A helical minibinder against a Bacteroidota polyketide cyclase

The target was a polyketide cyclase from Bacteroidota, possibly a single domain of the protein. Its site combined strands, loops and a helix into a hydrophobic patch bordered by lysines.

Target sequence: MAFQISTSILINAPREKVWAIFSDFKAYPNWNPFIRSITGDLAVNKKFKAEIGTMKFSPTLKVFETNSELTWQGRLLFPGIFDGKHTFLLLENELGGTTFIQKEEFRGMLVPFLKKKLRTEIVAGFEDMNKKMKELVEQSEGK

Starting binder sequence: MKLTKKEKRRRKKLRRIYIPLALRELAQLFKKVEKNPDMSDDEIAERIENILVKYAEILYDLD

Here is the predicted structure of the unmutated complex.
């Protein structure tokens, strides 16, 4: 049974500016309150290493479309136990700004037991990161 | 740094040990849940999370 979380935030900057900060993964330990690190070779269909919240895992990169989308698939232990597909989307709006979207789809036999913790802790983490992304990008835009 | 073929083989063997151990701990937890109907949903979730964090960290070091 699937369980989905989605958040969004409007960032007053074009997608290229948002993506430049978003894709600078080496800087994440300095500013990102939720995704503490992303390391390794970020090639589609390859595993990389991520530290997110209290969890360490090696997801597989699925989509890497500059200025548009990054999606990965994480699986703990064995497929079907506790799986997560995380999607970042950058959508350009009519005013030249960007809607920055974070989505997660959780699947697996353990998900029903974890829904309450996932809804509380993960949504807060997404929102903390979203707010910090907006601040960093708009500060660099402000001149 | 690239991993040697010997180190890749060692990590694969260790994963084959640790994944079944994690699954066994989960099974043991659910057996305990069955025997202890007073265990709260919050405690069950916490125990599951502790197992996942422990083994995710071990497996992370092997990837």
């Amino acid at each position: 049974m699937a369980f989905q979380i989605s958040t969004s935030i409007l960032i007053n900057a074009p997608r290229e500016k948002v993506w430049a900060i978003f894709s600078d993964f080496k800087a994440y330990p300095n500013w990102n309150p939720f995704i503490r690190s992303i390391t390794g070779d970020l090639a589609v269909n390859k595993k990389f290493k991520a530290e997110i919240g209290t969890m360490k895992f090696s997801p597989t990169l699925k989509v890497f479309e500059t200025n548009s989308e990054l999606t990965w698939q994480g699986r703990l232990l064995f497929p079907g136990i506790f799986d997560g597909k995380h999607t970042f989307l950058l959508l350009e709006n009519e005013l030249g700004g960007t809607t920055f979207i974070q989505k997660e789809e959780f699947r697996g036999m353990l998900v029903p037991f974890l829904k309450k913790k996932l809804r509380t802790e993960i949504v807060a983490g997404f929102e903390d990161m979203n707010k910090k992304m907006k601040e960093l990008v708009e500060q660099s835009e402000g001149k | 740094m690239k991993l040697t073929k010997k180190e890749k083989r060692r990590r694969k063997k260790l994963r084959r040990i640790y994944i079944p151990l994690a699954l066994r701990e989960l099974a043991q937890l659910f057996k305990k849940v069955e025997k202890n109907p007073d265990m709260s949903d919050d405690e069950i979730a916490e125990r599951i999370e502790n197992i996942l964090v422990k083994y995710a960290e071990i497996l992370y070091d092997l990837d």

All structures and changes in binding described here were computed, not measured.

The binder had two helices. Its L23, L26 and F30 in the first, with I48 and L52 in the second, covered the hydrophobic patch, while D42, E49, E57 and D63 paired with target lysines. Each trial edited the baseline, the best binder so far.

The first trial introduced A45K and L52M in the second helix, and the predicted verdict was severe impairment. A45 had rested against target K117, and L52 against target L76, F82 and L110. The variant had no reliable pose, so charge repulsion at 45 and a poorer fit at 52 remained only possible explanations.

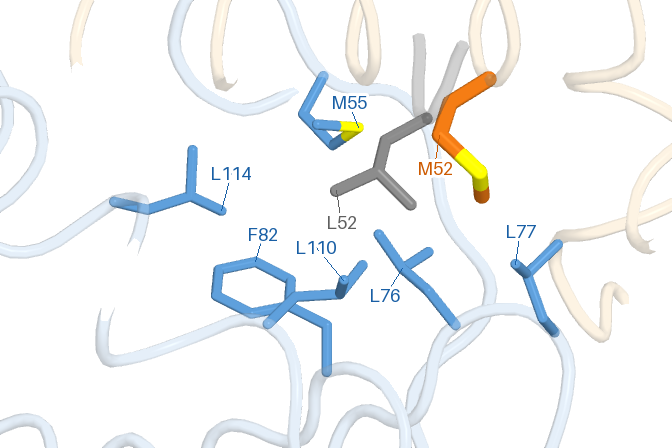
L52M, overlaid on the earlier pose near target L76, F82 and L110, with the old side chain gray, the new one orange and target residues blue. Each close-up shows one of several predicted models, with close polar atoms joined by dashes; only those that persist from model to model count as bonds in the text.

The variant carrying I19G, P20L and N50D was predicted to bind more tightly than the baseline. In the first helix, P20 had made no lasting contact, whereas leucine packed against target F78. G19 only grazed the target, D50 stayed clear, and binder L52 gained target L77. Replacing a helix-straining proline with a hydrophobic contact plausibly helped, though no edit was isolated. All three were carried forward.

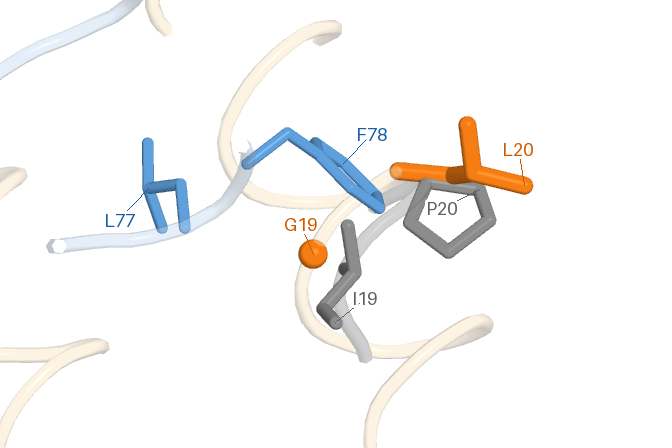
I19G and P20L beside target L77 and F78.

Together, R15E and L20F were strongly unfavorable in the prediction. Glutamate removed a like-charge approach to target K47 but found no steady partner, and phenylalanine merely brushed target F78, where leucine had packed. Binder E57 also lost its salt bridge to target K56, and Y60 its hydrogen bond to target E51.

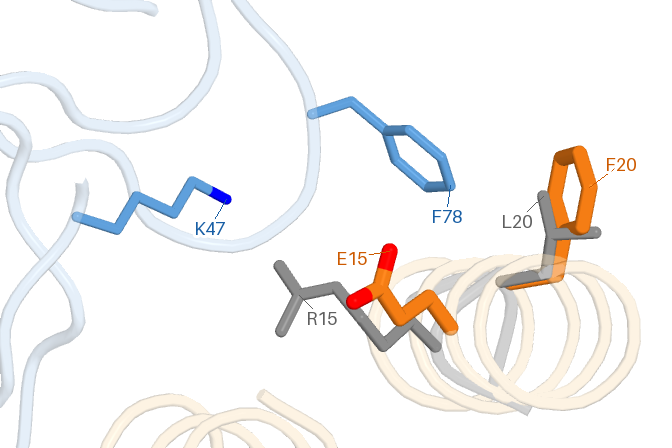
L20F and R15E with target F78 and K47.

With A22M, predicted binding deteriorated sharply. Alanine in the first helix had touched target L77, and methionine reached target L76 as well. However, binder L20 lost target F78, L23 traded target I81 for L77, and L52 lost target L77. The longer side chain appeared to crowd its neighbors out of place.

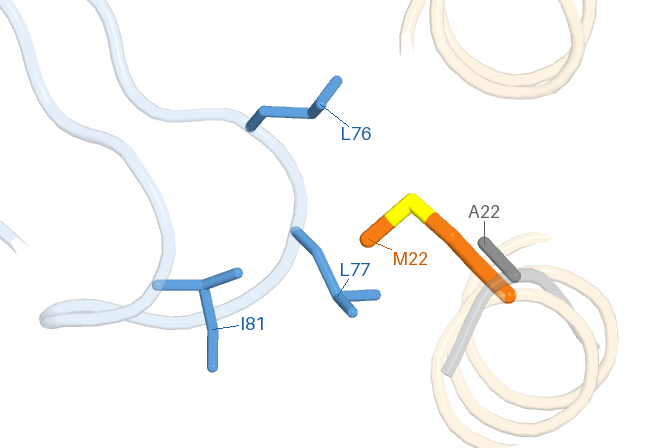
A22M among target L76, L77 and I81.

When A45Q was introduced, the computed result was impairment. Glutamine kept alanine's contact with target K117 and added a hydrogen bond to its backbone, but binder L52 lost target L77 and Y60 packed less fully. A larger residue here may have shifted the second helix.

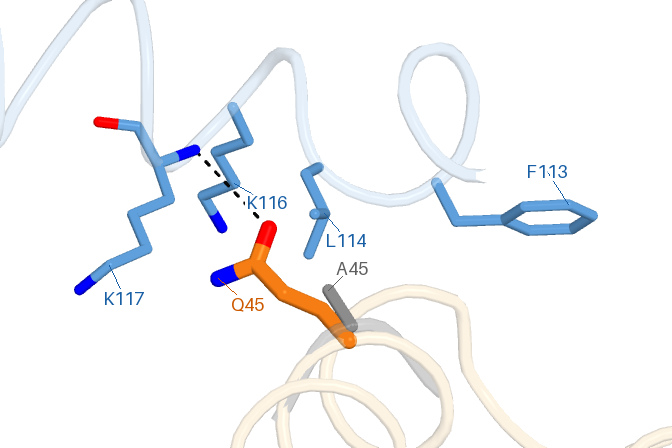
A45Q near target K116 and K117.

The L52Y and V53I variant was expected to bind far less tightly than the baseline. L52 had sat among target L76, L77 and L110, and V53 against target M55. No dependable pose emerged. Both edits added bulk, and tyrosine brought a hydroxyl to a nonpolar patch, but their effects could not be separated.

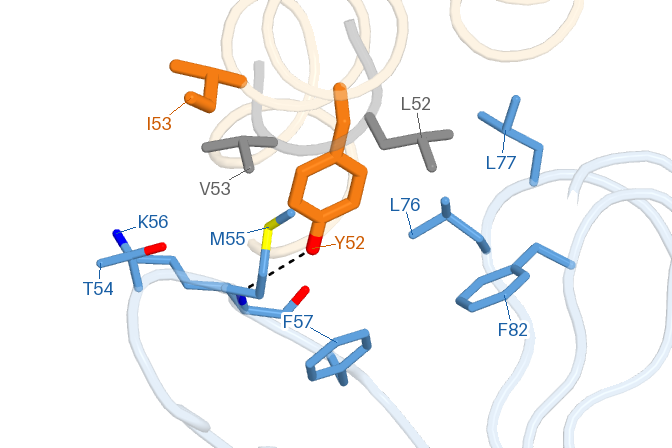
L52Y and V53I near target M55, L76, L77 and F82.

G19L with E57W was modelled as strongly unfavorable. Leucine packed against target L77 and F78, which glycine had only skimmed. Tryptophan still lay against target K56 but could not keep glutamate's salt bridge. Binder L59 also lost target L77, and Y60 lost target E51. Either added bulk or the missing charge could have been responsible.

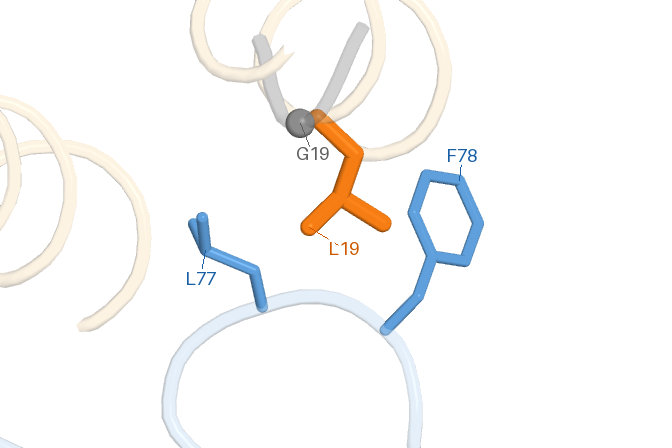
G19L beside target L77 and F78.

With E46D in the second helix, predicted binding held steady. Aspartate formed a salt bridge with target K117, which glutamate had scarcely reached, while binder Y60 stopped packing against target E51. An exposed ion pair competes with water and may have added little. The baseline was kept.

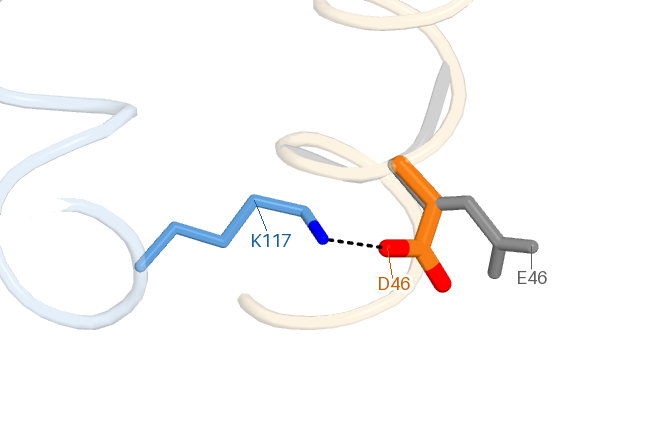
E46D beside target K117.

When R15E was introduced alone, the predicted verdict was severe impairment. A like-charge approach to target K47 became a salt bridge, but binder E57 lost its own bridge to target K56, and L59 lost target L77. The local chemistry did not explain the outcome, although those distant losses suggested a shifted pose. This edit could have sufficed for the earlier decline alongside L20F.

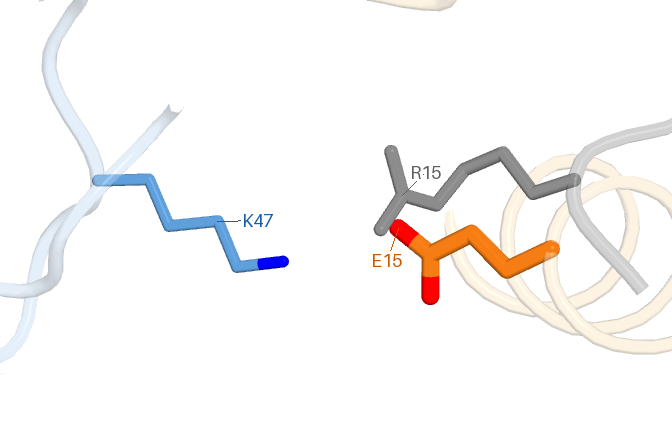
R15E beside target K47.

The Y60E and D63E variant, altered at the binder's C-terminal end, was predicted to bind less tightly. Tyrosine had lain across target K49, E51, K56 and F57, hydrogen bonding to E51 and, through a backbone contact, to K49. Glutamate exchanged those bonds for a salt bridge with target K49 and hydrogen bonds to target S58. E63 kept the bridge to target K47 but lost aspartate's hydrogen bonds, and binder E57 lost its bridge. The new polar contacts apparently did not compensate.

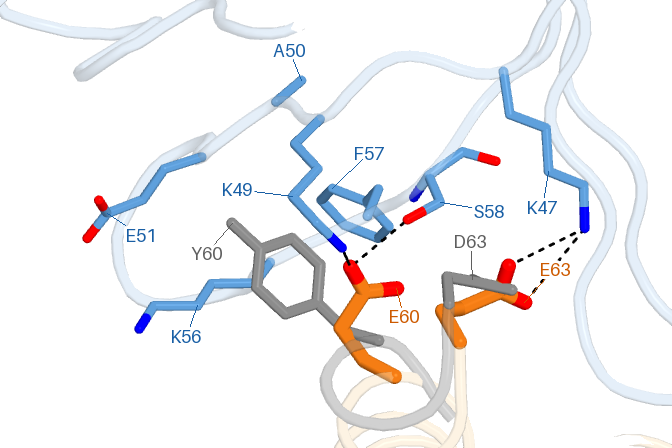
Y60E and D63E near target K47, K49, E51, K56, F57 and S58.

A22G was favorable in the prediction. Removing the methyl group reduced packing against target L77 to a light touch, with no new contact to explain the gain. Considered with the methionine result, this suggested that the first helix needed room here. The edit entered the baseline.

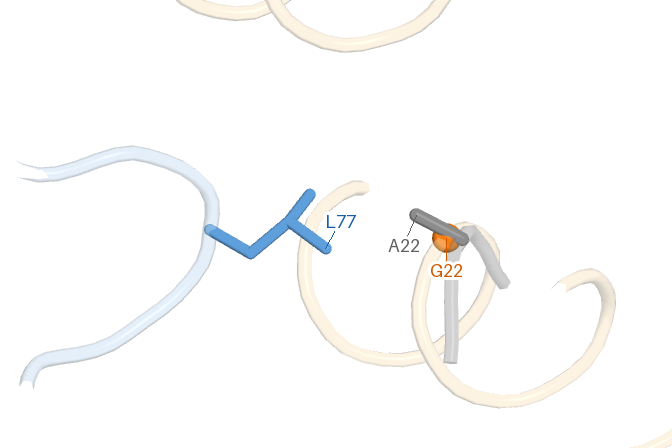
A22G beside target L77.

With E49V and L59Q in the second helix, predicted binding improved over the baseline. Valine still packed against target K117, giving up a salt bridge but also a like-charge approach to target E121. Glutamine preserved leucine's packing against target L77 and added a hydrogen bond to its backbone, and binder R16 gained target F78. Relieved repulsion or the new bond may have helped, and both edits were carried forward.

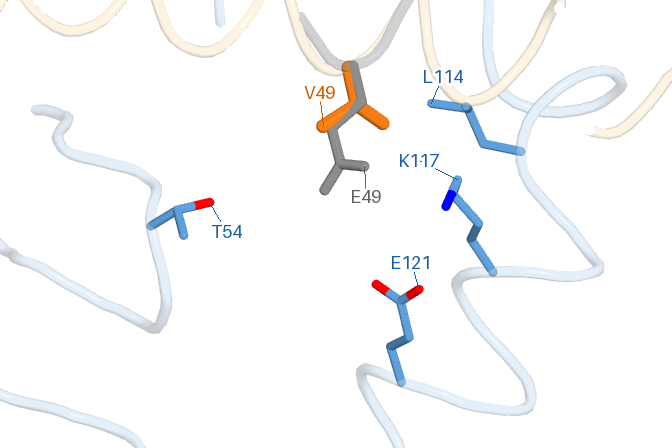
E49V near target L114, K117 and E121.

When L23R, I48V and Y55E were introduced, the computed result was severe impairment. L23 had packed against target F78 and I81, I48 against target L110, F113 and L114, and Y55 had just reached target L77. The variant could not be placed with confidence. Charges beside the hydrophobic patch and a shorter residue within it were all plausible liabilities.

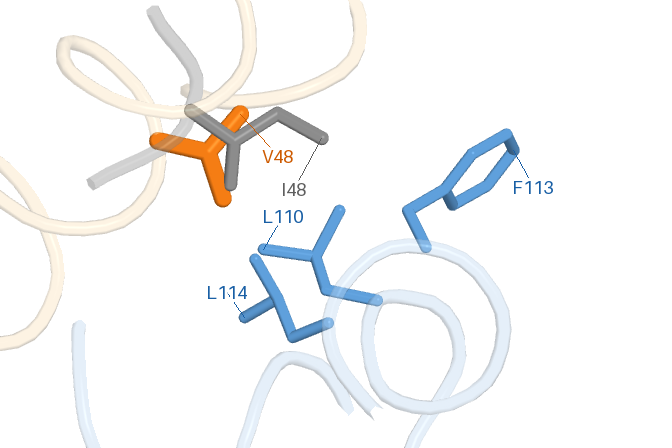
I48V, overlaid on the earlier pose near target L110, F113 and L114.

The variant with G19A, Q28A and Y60H was expected to bind less tightly. A19 packed against target L77 and F78, and position 28 remained out of contact. Histidine retained much of tyrosine's packing but lacked its hydrogen bond to target E51. Binder L52 and Q59 also lost packing against target L77, and V53 against target M55. Crowding at 19 or the lost hydroxyl at 60 could have contributed.

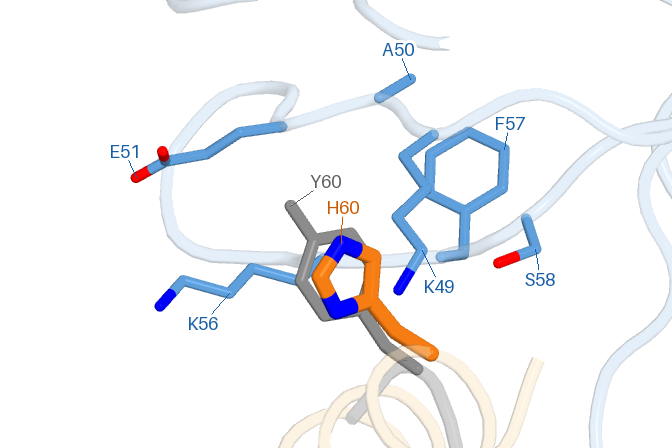
Y60H near target K49, E51, K56 and F57.

L26H with V53H was predicted to be strongly unfavorable. The original residues, one on each helix, had packed against target L110 and M55 respectively. No credible pose was found, though polar rings would likely suit these nonpolar partners poorly.

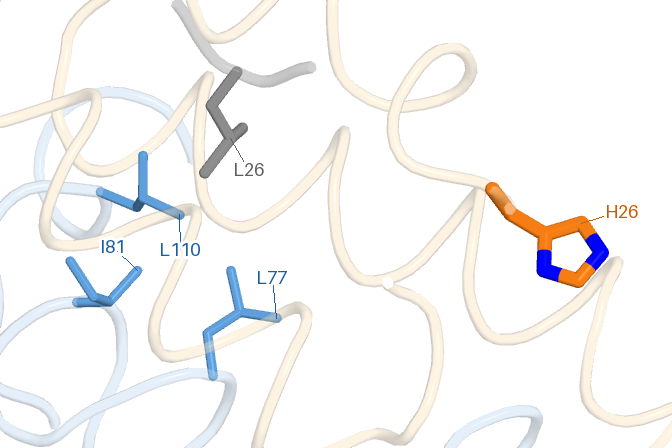
L26H, overlaid on the earlier pose near target L77, I81 and L110.

With V49F, modelled binding was essentially unchanged. Phenylalanine kept valine's contact with target K117 and reached target M55, while binder A45 lost target K117. The position seemed to tolerate bulk without rewarding it, and valine stayed.

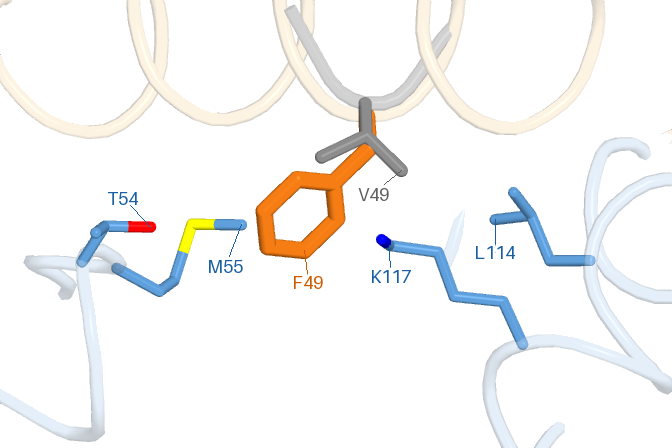
V49F near target M55 and K117.

The best design therefore carried I19G, P20L, G at position 22 from A22G, E49V, N50D and L59Q. It had a confidently modelled interface and was predicted to bind far better than the starting binder.

Final binder sequence: MKLTKKEKRRRKKLRRIYGLLGLRELAQLFKKVEKNPDMSDDEIAERIVDILVKYAEIQYDLD

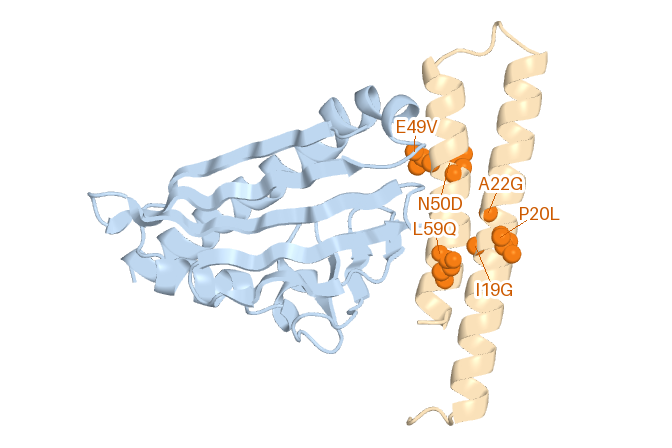
The final complex, with the target pale blue, the binder pale orange and side chains that differ from the start as orange spheres.

Against this target, the predictions favored a hydrophobic face of binder L20, L23, L26, F30, I48, L52 and V53, covering target M55, L76, L77, F78, I81, F82, L110, F113 and L114. They favored small residues beside it: glycine at 22, alanine at 45 and, less certainly, glycine at 19. At the rim, the best design used valine or, about equally, phenylalanine at 49, glutamine at 59 for the target L77 backbone, tyrosine at 60 for target E51, and acidic D42 and E57 for target K116 and K56. The predictions disfavored bulk at 22, glutamate at 15, and combinations that put polar or charged residues on the hydrophobic face. An added salt bridge or hydrogen bond was no assurance of a predicted gain when existing packing was lost.